An arginine on a strand of the acyl-CoA thioester hydrolase YciA marks the site addressed here, where a strand, a loop and a helix of a 72-residue minibinder converge. None of these binders has been made or assayed, so all structures and outcomes are computed predictions.

Target sequence: MTTNNAPQGELVLRTLAMPADTNANGDIFGGWLMSQMDMGGAILAKEIAHGRVVTVRVDGMTFLRPVAVGDVVCCYARCVKRGNTSISINIEVWVKKVSSEPIGQRYKATEALFIYVAVDNEGKPRPLPQA

Starting binder sequence: RFYLQVVMNTESELSDEILRLAFRIYERYRETGSADSEAVKRDLAELERLVRELKEEDGDGFVVVLDVRDSQ

The two are predicted to dock like this:
């Protein structure tokens, strides 16, 4: 029996994939999935920055497996690099089946690196706080 | 128009039940065309109850239910 790899990182967001998030063929939009990853990564990035962040780049977006309506999109975030003002967060998206068979099945669907920058109230980059 | 979304950062049997119920509520709305049906109202009340229970169980986590009904 081959063990599936566990998600790496902190669970930051779980969202139910709904029909409003699909294209004309009923497939979940990659753009919607990217938005979930961005929001999830920002949660961790804001904790590190102790404040506002803005997304500045996404690297290596890989769509491994589709997401279906009724699936739960689970975002796991881990910080892989801190710069002076920047925070690099790796996001893994795992699907969990809660409404369709096989119930309880989990698999990695998407992975990407999101780069955030800490900003002040005027939107200007600012140094990260000391760890 | 009826819009239901659940967002959380916890994983447990209770949290999975909340997500399943939320999707079932959507499916029932789609079948009836009305958010005011007895079945949908009952299920929304149960969803609210389960969300309160989850918040008590996991004080460090969050759960948000977005329930936007088009009243126009």
């Amino acid at each position: 029996m081959t063990t599936n790899n566990a998600p790496q990182g902190e669970l930051v967001l779980r969202t139910l994939a709904m029909p409003a998030d699909t294209n004309a063929n009923g497939d979940i939009f990659g753009g919607w999935l990217m938005s979930q990853m961005d929001m999830g990564g920002a949660i961790l990035a804001k904790e590190i920055a102790h404040g506002r962040v803005v997304t500045v780049r996404v690297d290596g977006m890989t769509f491994l497996r589709p997401v279906a309506v009724g699936d739960v999109v689970c975002c796991y975030a881990r910080c892989v690099k801190r710069g002076n003002t920047s925070i690099s967060i790796n996001i893994e998206v795992w699907v969990k089946k809660v409404s369709s068979e096989p119930i309880g099945q989990r698999y990695k669907a998407t992975e990407a690196l999101f780069i955030y920058v800490a900003v002040d109230n005027e939107g200007k980059p600012r140094p990260l706080p000391q760890a | 128009r009826f819009y239901l979304q659940v967002v959380m950062n916890t994983e447990s049997e209770l949290s999975d039940e909340i997500l399943r119920l939320a999707f079932r509520i959507y499916e029932r709305y789609r079948e009836t065309g009305s958010a005011d049906s007895e079945a949908v109202k009952r299920d929304l009340a149960e969803l609210e109850r389960l969300v309160r229970e989850l918040k008590e169980e996991d004080g460090d986590g969050f759960v948000v239910v977005l329930d936007v009904r088009d009243s126009q």

That arginine is target Arg14. In the starting design, which serves as the first lead, it pairs with the backbone of binder Met8 and also meets binder Thr10, Glu11, Ser15 and Asp16. The binder's first strand runs beside target Leu13 to Leu16, while its first helix covers target Leu16, Val72, Val98 and nearby loop residues.

## Variant 1

Gln5Met, Leu19Tyr and Phe23Tyr together are predicted to be very harmful. In the current lead, Gln5 hydrogen-bonds to the backbone of target Leu16, while Leu19 and Phe23 cover a largely nonpolar surface. Burying hydroxyl groups there may be costly, but the variant cannot be placed reliably, so this remains an inference.

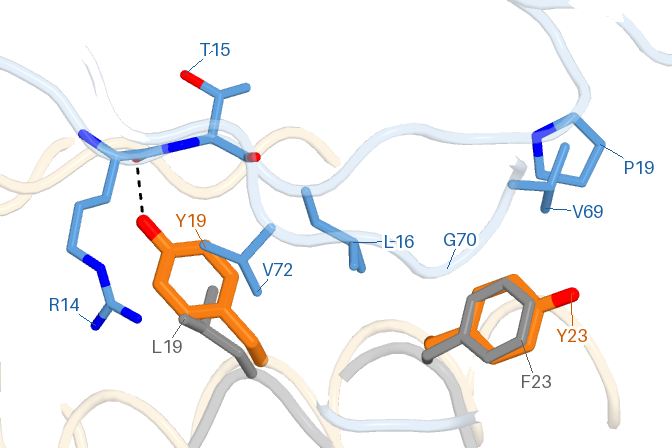
Phe23Tyr and Leu19Tyr, with old side chains in gray, new ones in orange, and target residues including Leu16, Val69 and Val72 in blue. Here and below, any dashes link polar atoms that lie close in one sampled model; the text counts only contacts that most of the models share.

## Variant 2

With Leu19Phe alone, predicted affinity increases. Leucine at this helix position reaches only target Val72, whereas phenylalanine also lies against target Arg14, Thr15 and Leu16. The larger, flat ring probably fills space between the helix and the target strand without burying a polar group. This variant becomes the current lead.

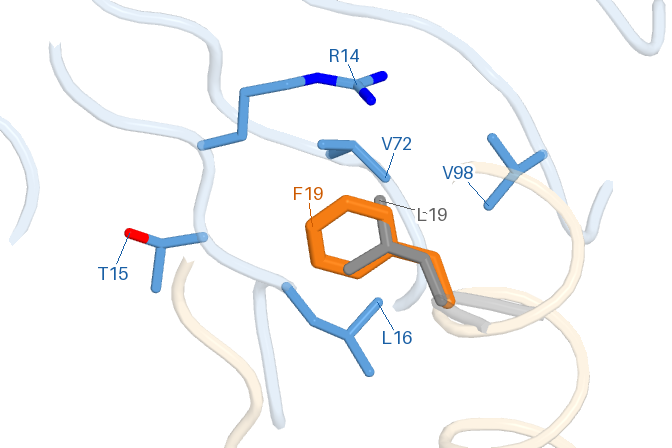
Leu19Phe among target Arg14, Thr15, Leu16, Val72 and Val98.

## Variant 3

Combining Gln5Arg, Met8Phe, Thr10Ala and Phe19Leu sharply decreases predicted affinity. Binder positions 5, 8 and 10 previously hydrogen-bond to the target strand, the latter two through their backbones. Giving up the Phe19 ring plausibly contributes, but no dependable complex emerges to show which mutation matters most.

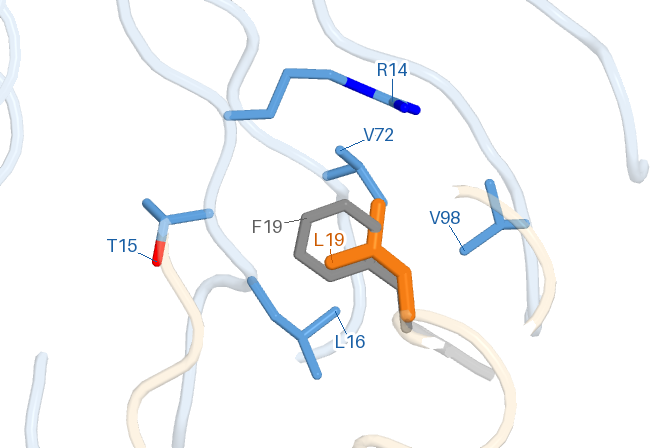
Phe19Leu beside target Arg14, Leu16 and Val72.

## Variant 4

Val6Ser, Arg20Phe, Phe23Leu and Tyr26Trp are predicted to be strongly harmful as a set. In the current lead, Val6 pairs with the backbone of target Leu16, and the three helix residues rest on target loops around Val98, Val69 and Pro19. Serine favors strands less than valine, and the helix face is extensively reshaped. Either could matter, as the variant's position on the target is uncertain.

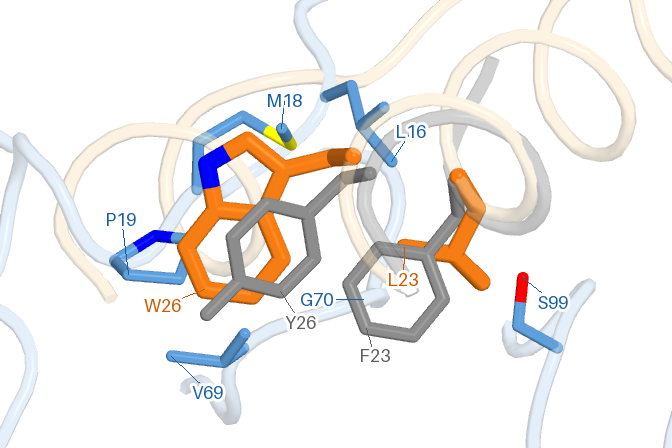
Phe23Leu and Tyr26Trp, with the variant overlaid on the earlier design's pose, near target Leu16, Met18, Pro19 and Val69.

## Variant 5

For Gln5Lys, Val7Ala, Asp16Ala and Phe19Leu, predicted affinity decreases greatly. The mutations trim the valine that touches target Leu13, delete the carboxylate that bridges target Arg14 and Lys96, and remove the ring at position 19. No reliable binding mode remains, perhaps because nonpolar and charged contacts are weakened together.

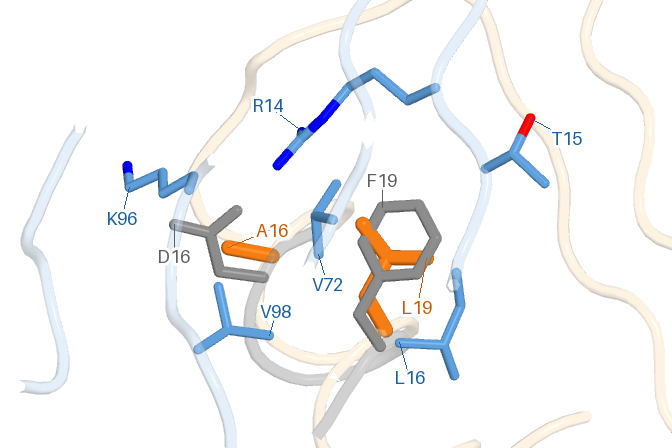
Phe19Leu and Asp16Ala with target Arg14, Val72, Lys96 and Val98.

## Variant 6

The single mutation Phe19Ile is predicted to be very harmful. Isoleucine touches target Val72 and Val98 but no longer reaches Arg14, Thr15 or Leu16. Binder Gln5 also loses its hydrogen bond to target Leu16, and Tyr3 leaves target Ala20. Hydrophobicity alone appears insufficient here, since a short, branched side chain does not span the gap as the ring does.

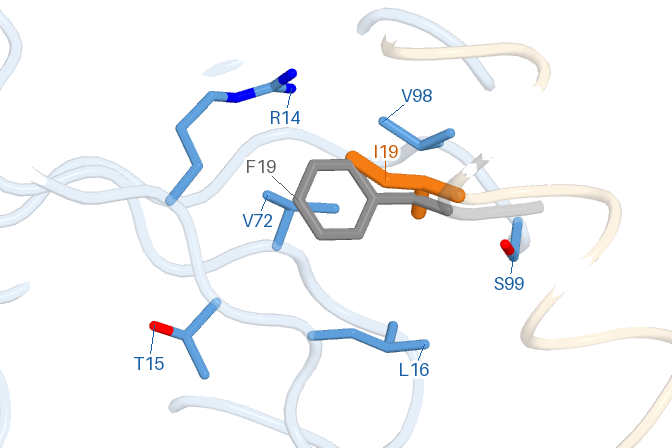
Phe19Ile amid target Arg14, Leu16, Val72 and Val98.

## Variant 7

Thr10Val, Glu11Asp and Thr32Val are jointly predicted to be helpful. In the binder loop, the shorter Asp11 gives up a hydrogen bond to target Tyr76, keeps the salt bridge to Lys96 and gains one to Arg14. Val10 preserves the backbone hydrogen bond to target Arg14, position 32 has no lasting target contact, and binder Tyr3 loses touch with target Ala20.

The new charge pair is a plausible source of the gain, although it is not isolated. All three mutations pass into the current lead.

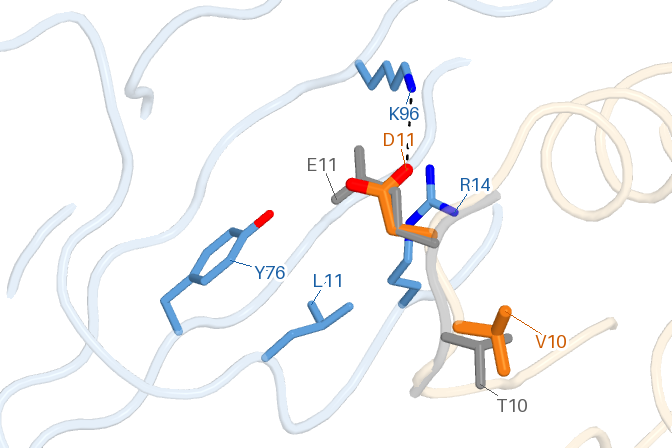
Glu11Asp and Thr10Val near target Leu11, Arg14, Tyr76 and Lys96.

## Variant 8

Leu4Tyr, Asn9Arg, Phe19Tyr and Phe23Leu bring a large decrease in predicted affinity. Leu4 and Asn9 only graze the target in the current lead, whereas Phe19 and Phe23 sit closely around target Leu16. The changes to those rings are therefore the likelier cause, but the new complex is too uncertain to confirm it.

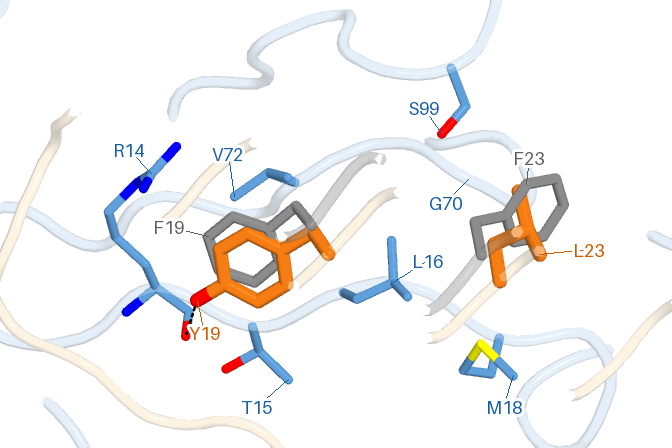
Phe19Tyr and Phe23Leu with target Arg14, Leu16, Met18 and Val72.

## Variant 9

With Gln5Arg, Arg30Lys, Val64Ile and Asp67Val, predicted affinity increases. On the binder's first strand, position 5 exchanges its contacts with target Leu16 for a salt bridge to target Asp21, and neighboring Leu4 settles against target Met18. The long, positive arginine seems suited to reaching that acidic loop residue.

The other mutations make no persistent target contact but could affect the binder's fold. Gln5Arg also appears in the unfavorable variant 3, so it does not guarantee a gain. All four are carried forward in the current lead.

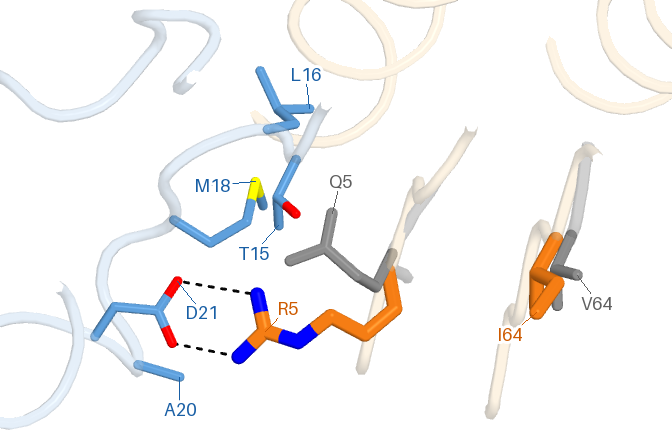
Gln5Arg and Val64Ile, shown with target Leu16, Met18 and Asp21.

## Variant 10

Val7Thr, Met8Phe, Phe19Leu and Phe23Trp are predicted to be severely harmful. Thr7 gains a hydrogen bond to target Thr15 and Phe8 leans on target Arg14, but Leu19 retains only target Val72 and Trp23 misses target Met18. Binder Val6 also trades its backbone pairing with target Leu16 for a bond to Thr15. The added contacts apparently cannot offset poorer helix packing and altered strand pairing.

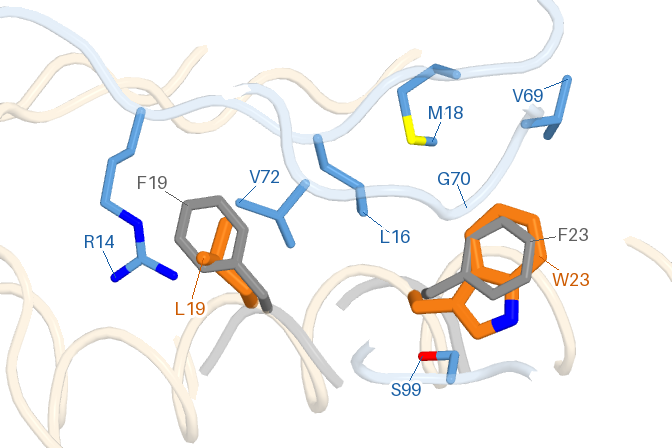
Phe23Trp and Phe19Leu beside target Leu16, Met18, Val69 and Val72.

## Variant 11

Tyr3Phe, Ile25Val and Ser71Asp are predicted to be harmless, leaving modelled affinity about the same. None of these positions holds a stable target contact before or after mutation, which fits the neutral result. The current lead is kept without them.

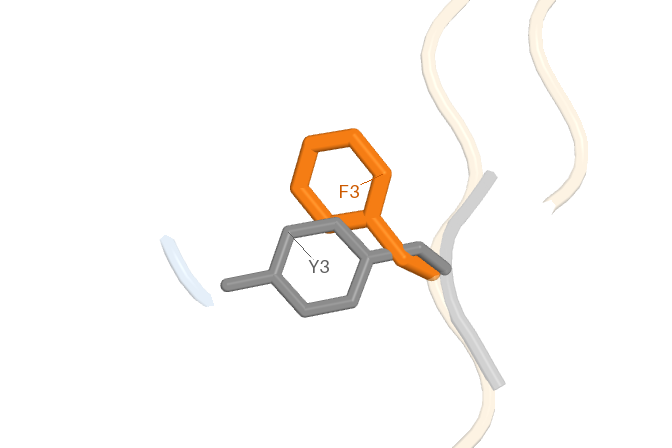
Tyr3Phe, with no target residue near enough to be drawn.

## Variant 12

When Val7Thr, Met8Phe and Phe19Leu are joined by Ala22Leu, predicted affinity decreases steeply. Leu22 presses against target Leu16, which alanine only brushes. As in variant 10, however, Leu19 reaches only target Val72, and binder Val6 loses its pairing with target Leu16. The repeated pattern implicates the three shared mutations without separating them.

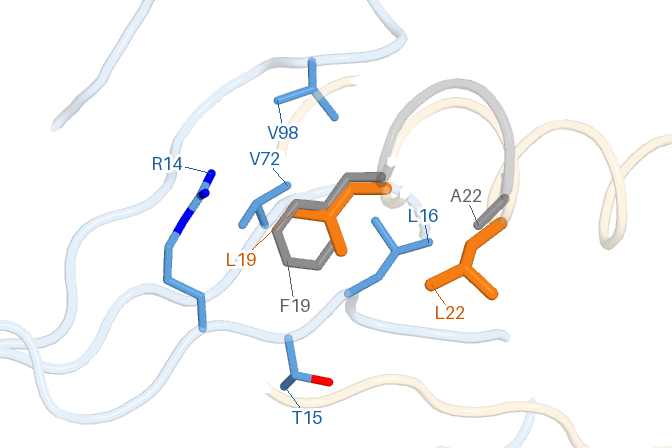
Phe19Leu and Ala22Leu near target Arg14, Leu16 and Val72.

## Variant 13

The combination of Val7Leu, Met8Trp, Arg20Leu and Phe23Trp is predicted to be very harmful. In the current lead, Arg20 lies along target Val98 and hydrogen-bonds to its backbone, a bond that a leucine side chain cannot make. The tryptophans may also crowd the interface, though there is no trustworthy arrangement in which to check this.

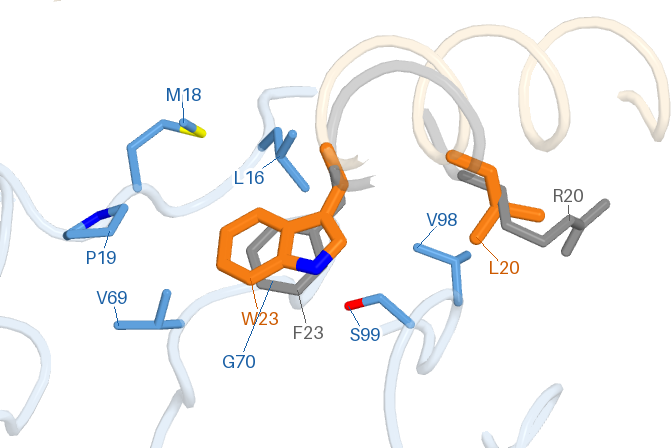
Phe23Trp and Arg20Leu with target Leu16, Val69, Val98 and Ser99.

## Variant 14

Met8Glu, Val10Trp, Asp16Val and Arg20Tyr greatly decrease predicted affinity. All four original residues engage target Arg14 or the region of Lys96 and Val98, and the variant finds no well-defined position. Losing the Asp16 salt bridges is a reasonable explanation, but it cannot be separated from the other changes.

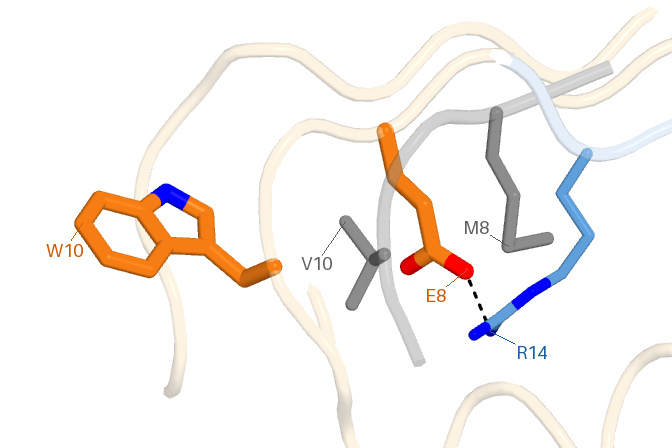
Met8Glu and Val10Trp beside target Arg14.

## Variant 15

On its own, Phe23Arg is predicted to be harmful. The phenyl ring rests against target Leu16, Met18, Val69, Gly70 and Ser99, whereas arginine only skims this patch and misses Met18. Binder Leu4 loses its contact with target Met18 as well. A flexible, charged side chain seems a poor match for this mostly nonpolar surface.

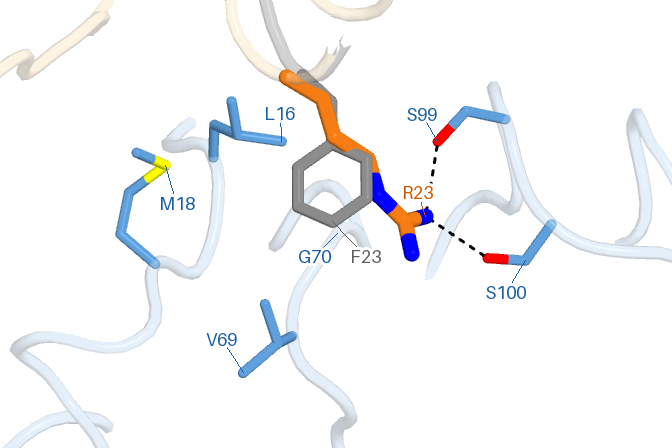
Phe23Arg among target Leu16, Met18, Val69, Gly70 and Ser99.

## Variant 16

With Val7Thr, Asp11Glu, Leu21Gln and Val65Arg, predicted affinity decreases. Glu11 recovers the hydrogen bond to target Tyr76 but loses the salt bridge to Arg14. Thr7 bonds to target Thr15, binder Phe23 slips off target Leu16, and positions 21 and 65 form no lasting target contact. The result agrees with variant 7 in suggesting a preference for aspartate at position 11, although neither tests it alone.

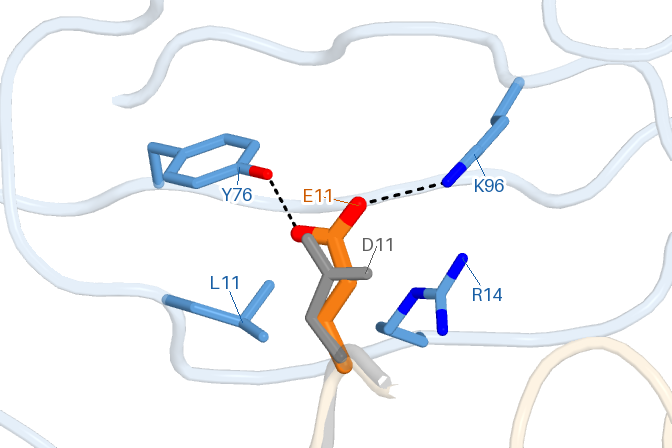
Asp11Glu near target Leu11, Arg14, Tyr76 and Lys96.

## Variant 17

Val7Met, Asp11Leu, Phe19Asn and Phe23Met are predicted to be highly harmful. They remove a negative charge facing target Arg14 and Lys96, along with both rings around target Leu16. These losses could account for the outcome, but the variant's placement is too doubtful for new contacts to be assigned.

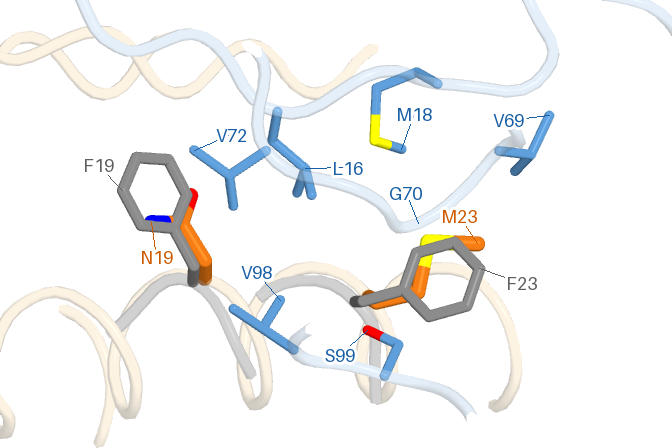
Phe23Met and Phe19Asn with target Leu16, Met18, Val69 and Val72.

## Variant 18

Phe19Asn by itself causes a large decrease in predicted affinity. Asparagine hydrogen-bonds to target Arg14 and still touches Val72, but leaves Thr15 and Leu16. Binder Val10 loses its backbone bond to target Arg14, and Phe23 loses contact with target Leu16. A small polar group apparently cannot replace the ring, which may also steady neighboring contacts.

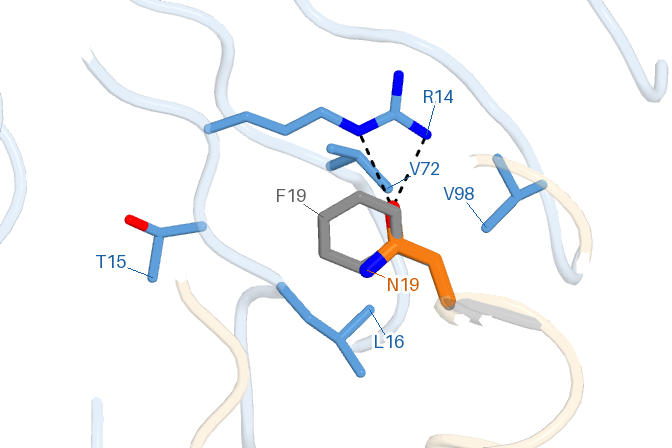
Phe19Asn amid target Arg14, Thr15, Leu16 and Val72.

## Variant 19

Together, Asp16Ala, Phe19Tyr and Arg20Lys are predicted to be very harmful. The helix loses a carboxylate facing target Arg14 and Lys96, gains a hydroxyl at the position covering Val72, and has a shorter side chain where it met Val98. No reliable complex results. That is true of every variant containing Tyr19, although each carries other mutations too.

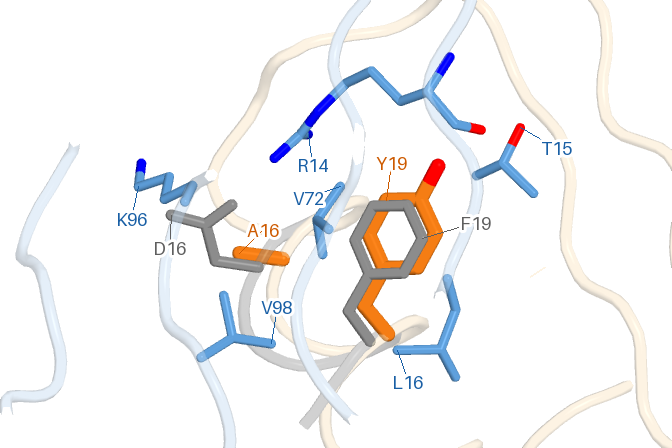
Phe19Tyr and Asp16Ala beside target Arg14, Val72, Lys96 and Val98.

## The resulting design

Variant 9 is the best design overall, with predicted affinity far above that of the start. It carries Gln5Arg, Thr10Val, Glu11Asp, Leu19Phe, Arg30Lys, Thr32Val, Val64Ile and Asp67Val.

Final binder sequence: RFYLRVVMNVDSELSDEIFRLAFRIYERYKEVGSADSEAVKRDLAELERLVRELKEEDGDGFVIVLVVRDSQ

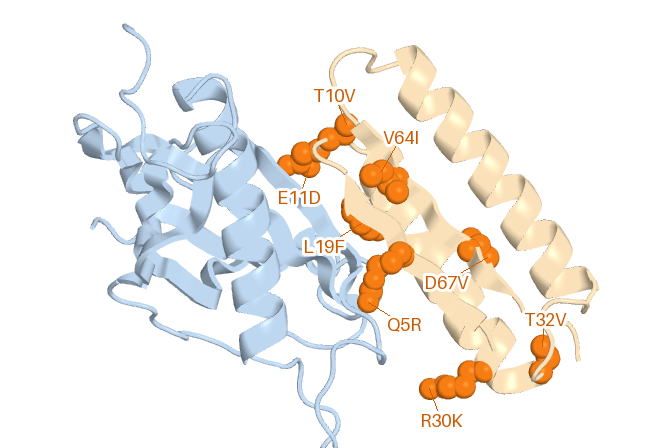
The whole final complex, with the target in pale blue, the binder in pale orange, and side chains that differ from the start as orange spheres.

The predictions favor a binder that pairs a strand with the target, joining the backbones of binder Val6 and Met8 to target Leu16 and Arg14, and covers the adjoining surface with helix phenylalanines at positions 19 and 23. These rings have the clearest support: in single mutations, Phe19 outperforms leucine, isoleucine and asparagine, and Phe23 outperforms arginine.

Around them, the predictions favor complementary charges, on evidence from combined mutations only. Binder aspartates at positions 11 and 16 face target Arg14 and Lys96, and arginine at position 5 faces target Asp21. Binder Val7, Arg20 and Tyr26 complete the interface against target Leu13, Val98 and Pro19, respectively. The changes to avoid are smaller or polar residues at position 19, a positive charge at position 23, and combinations that remove the acidic residues or disturb the strand pairing, even when they add contacts elsewhere.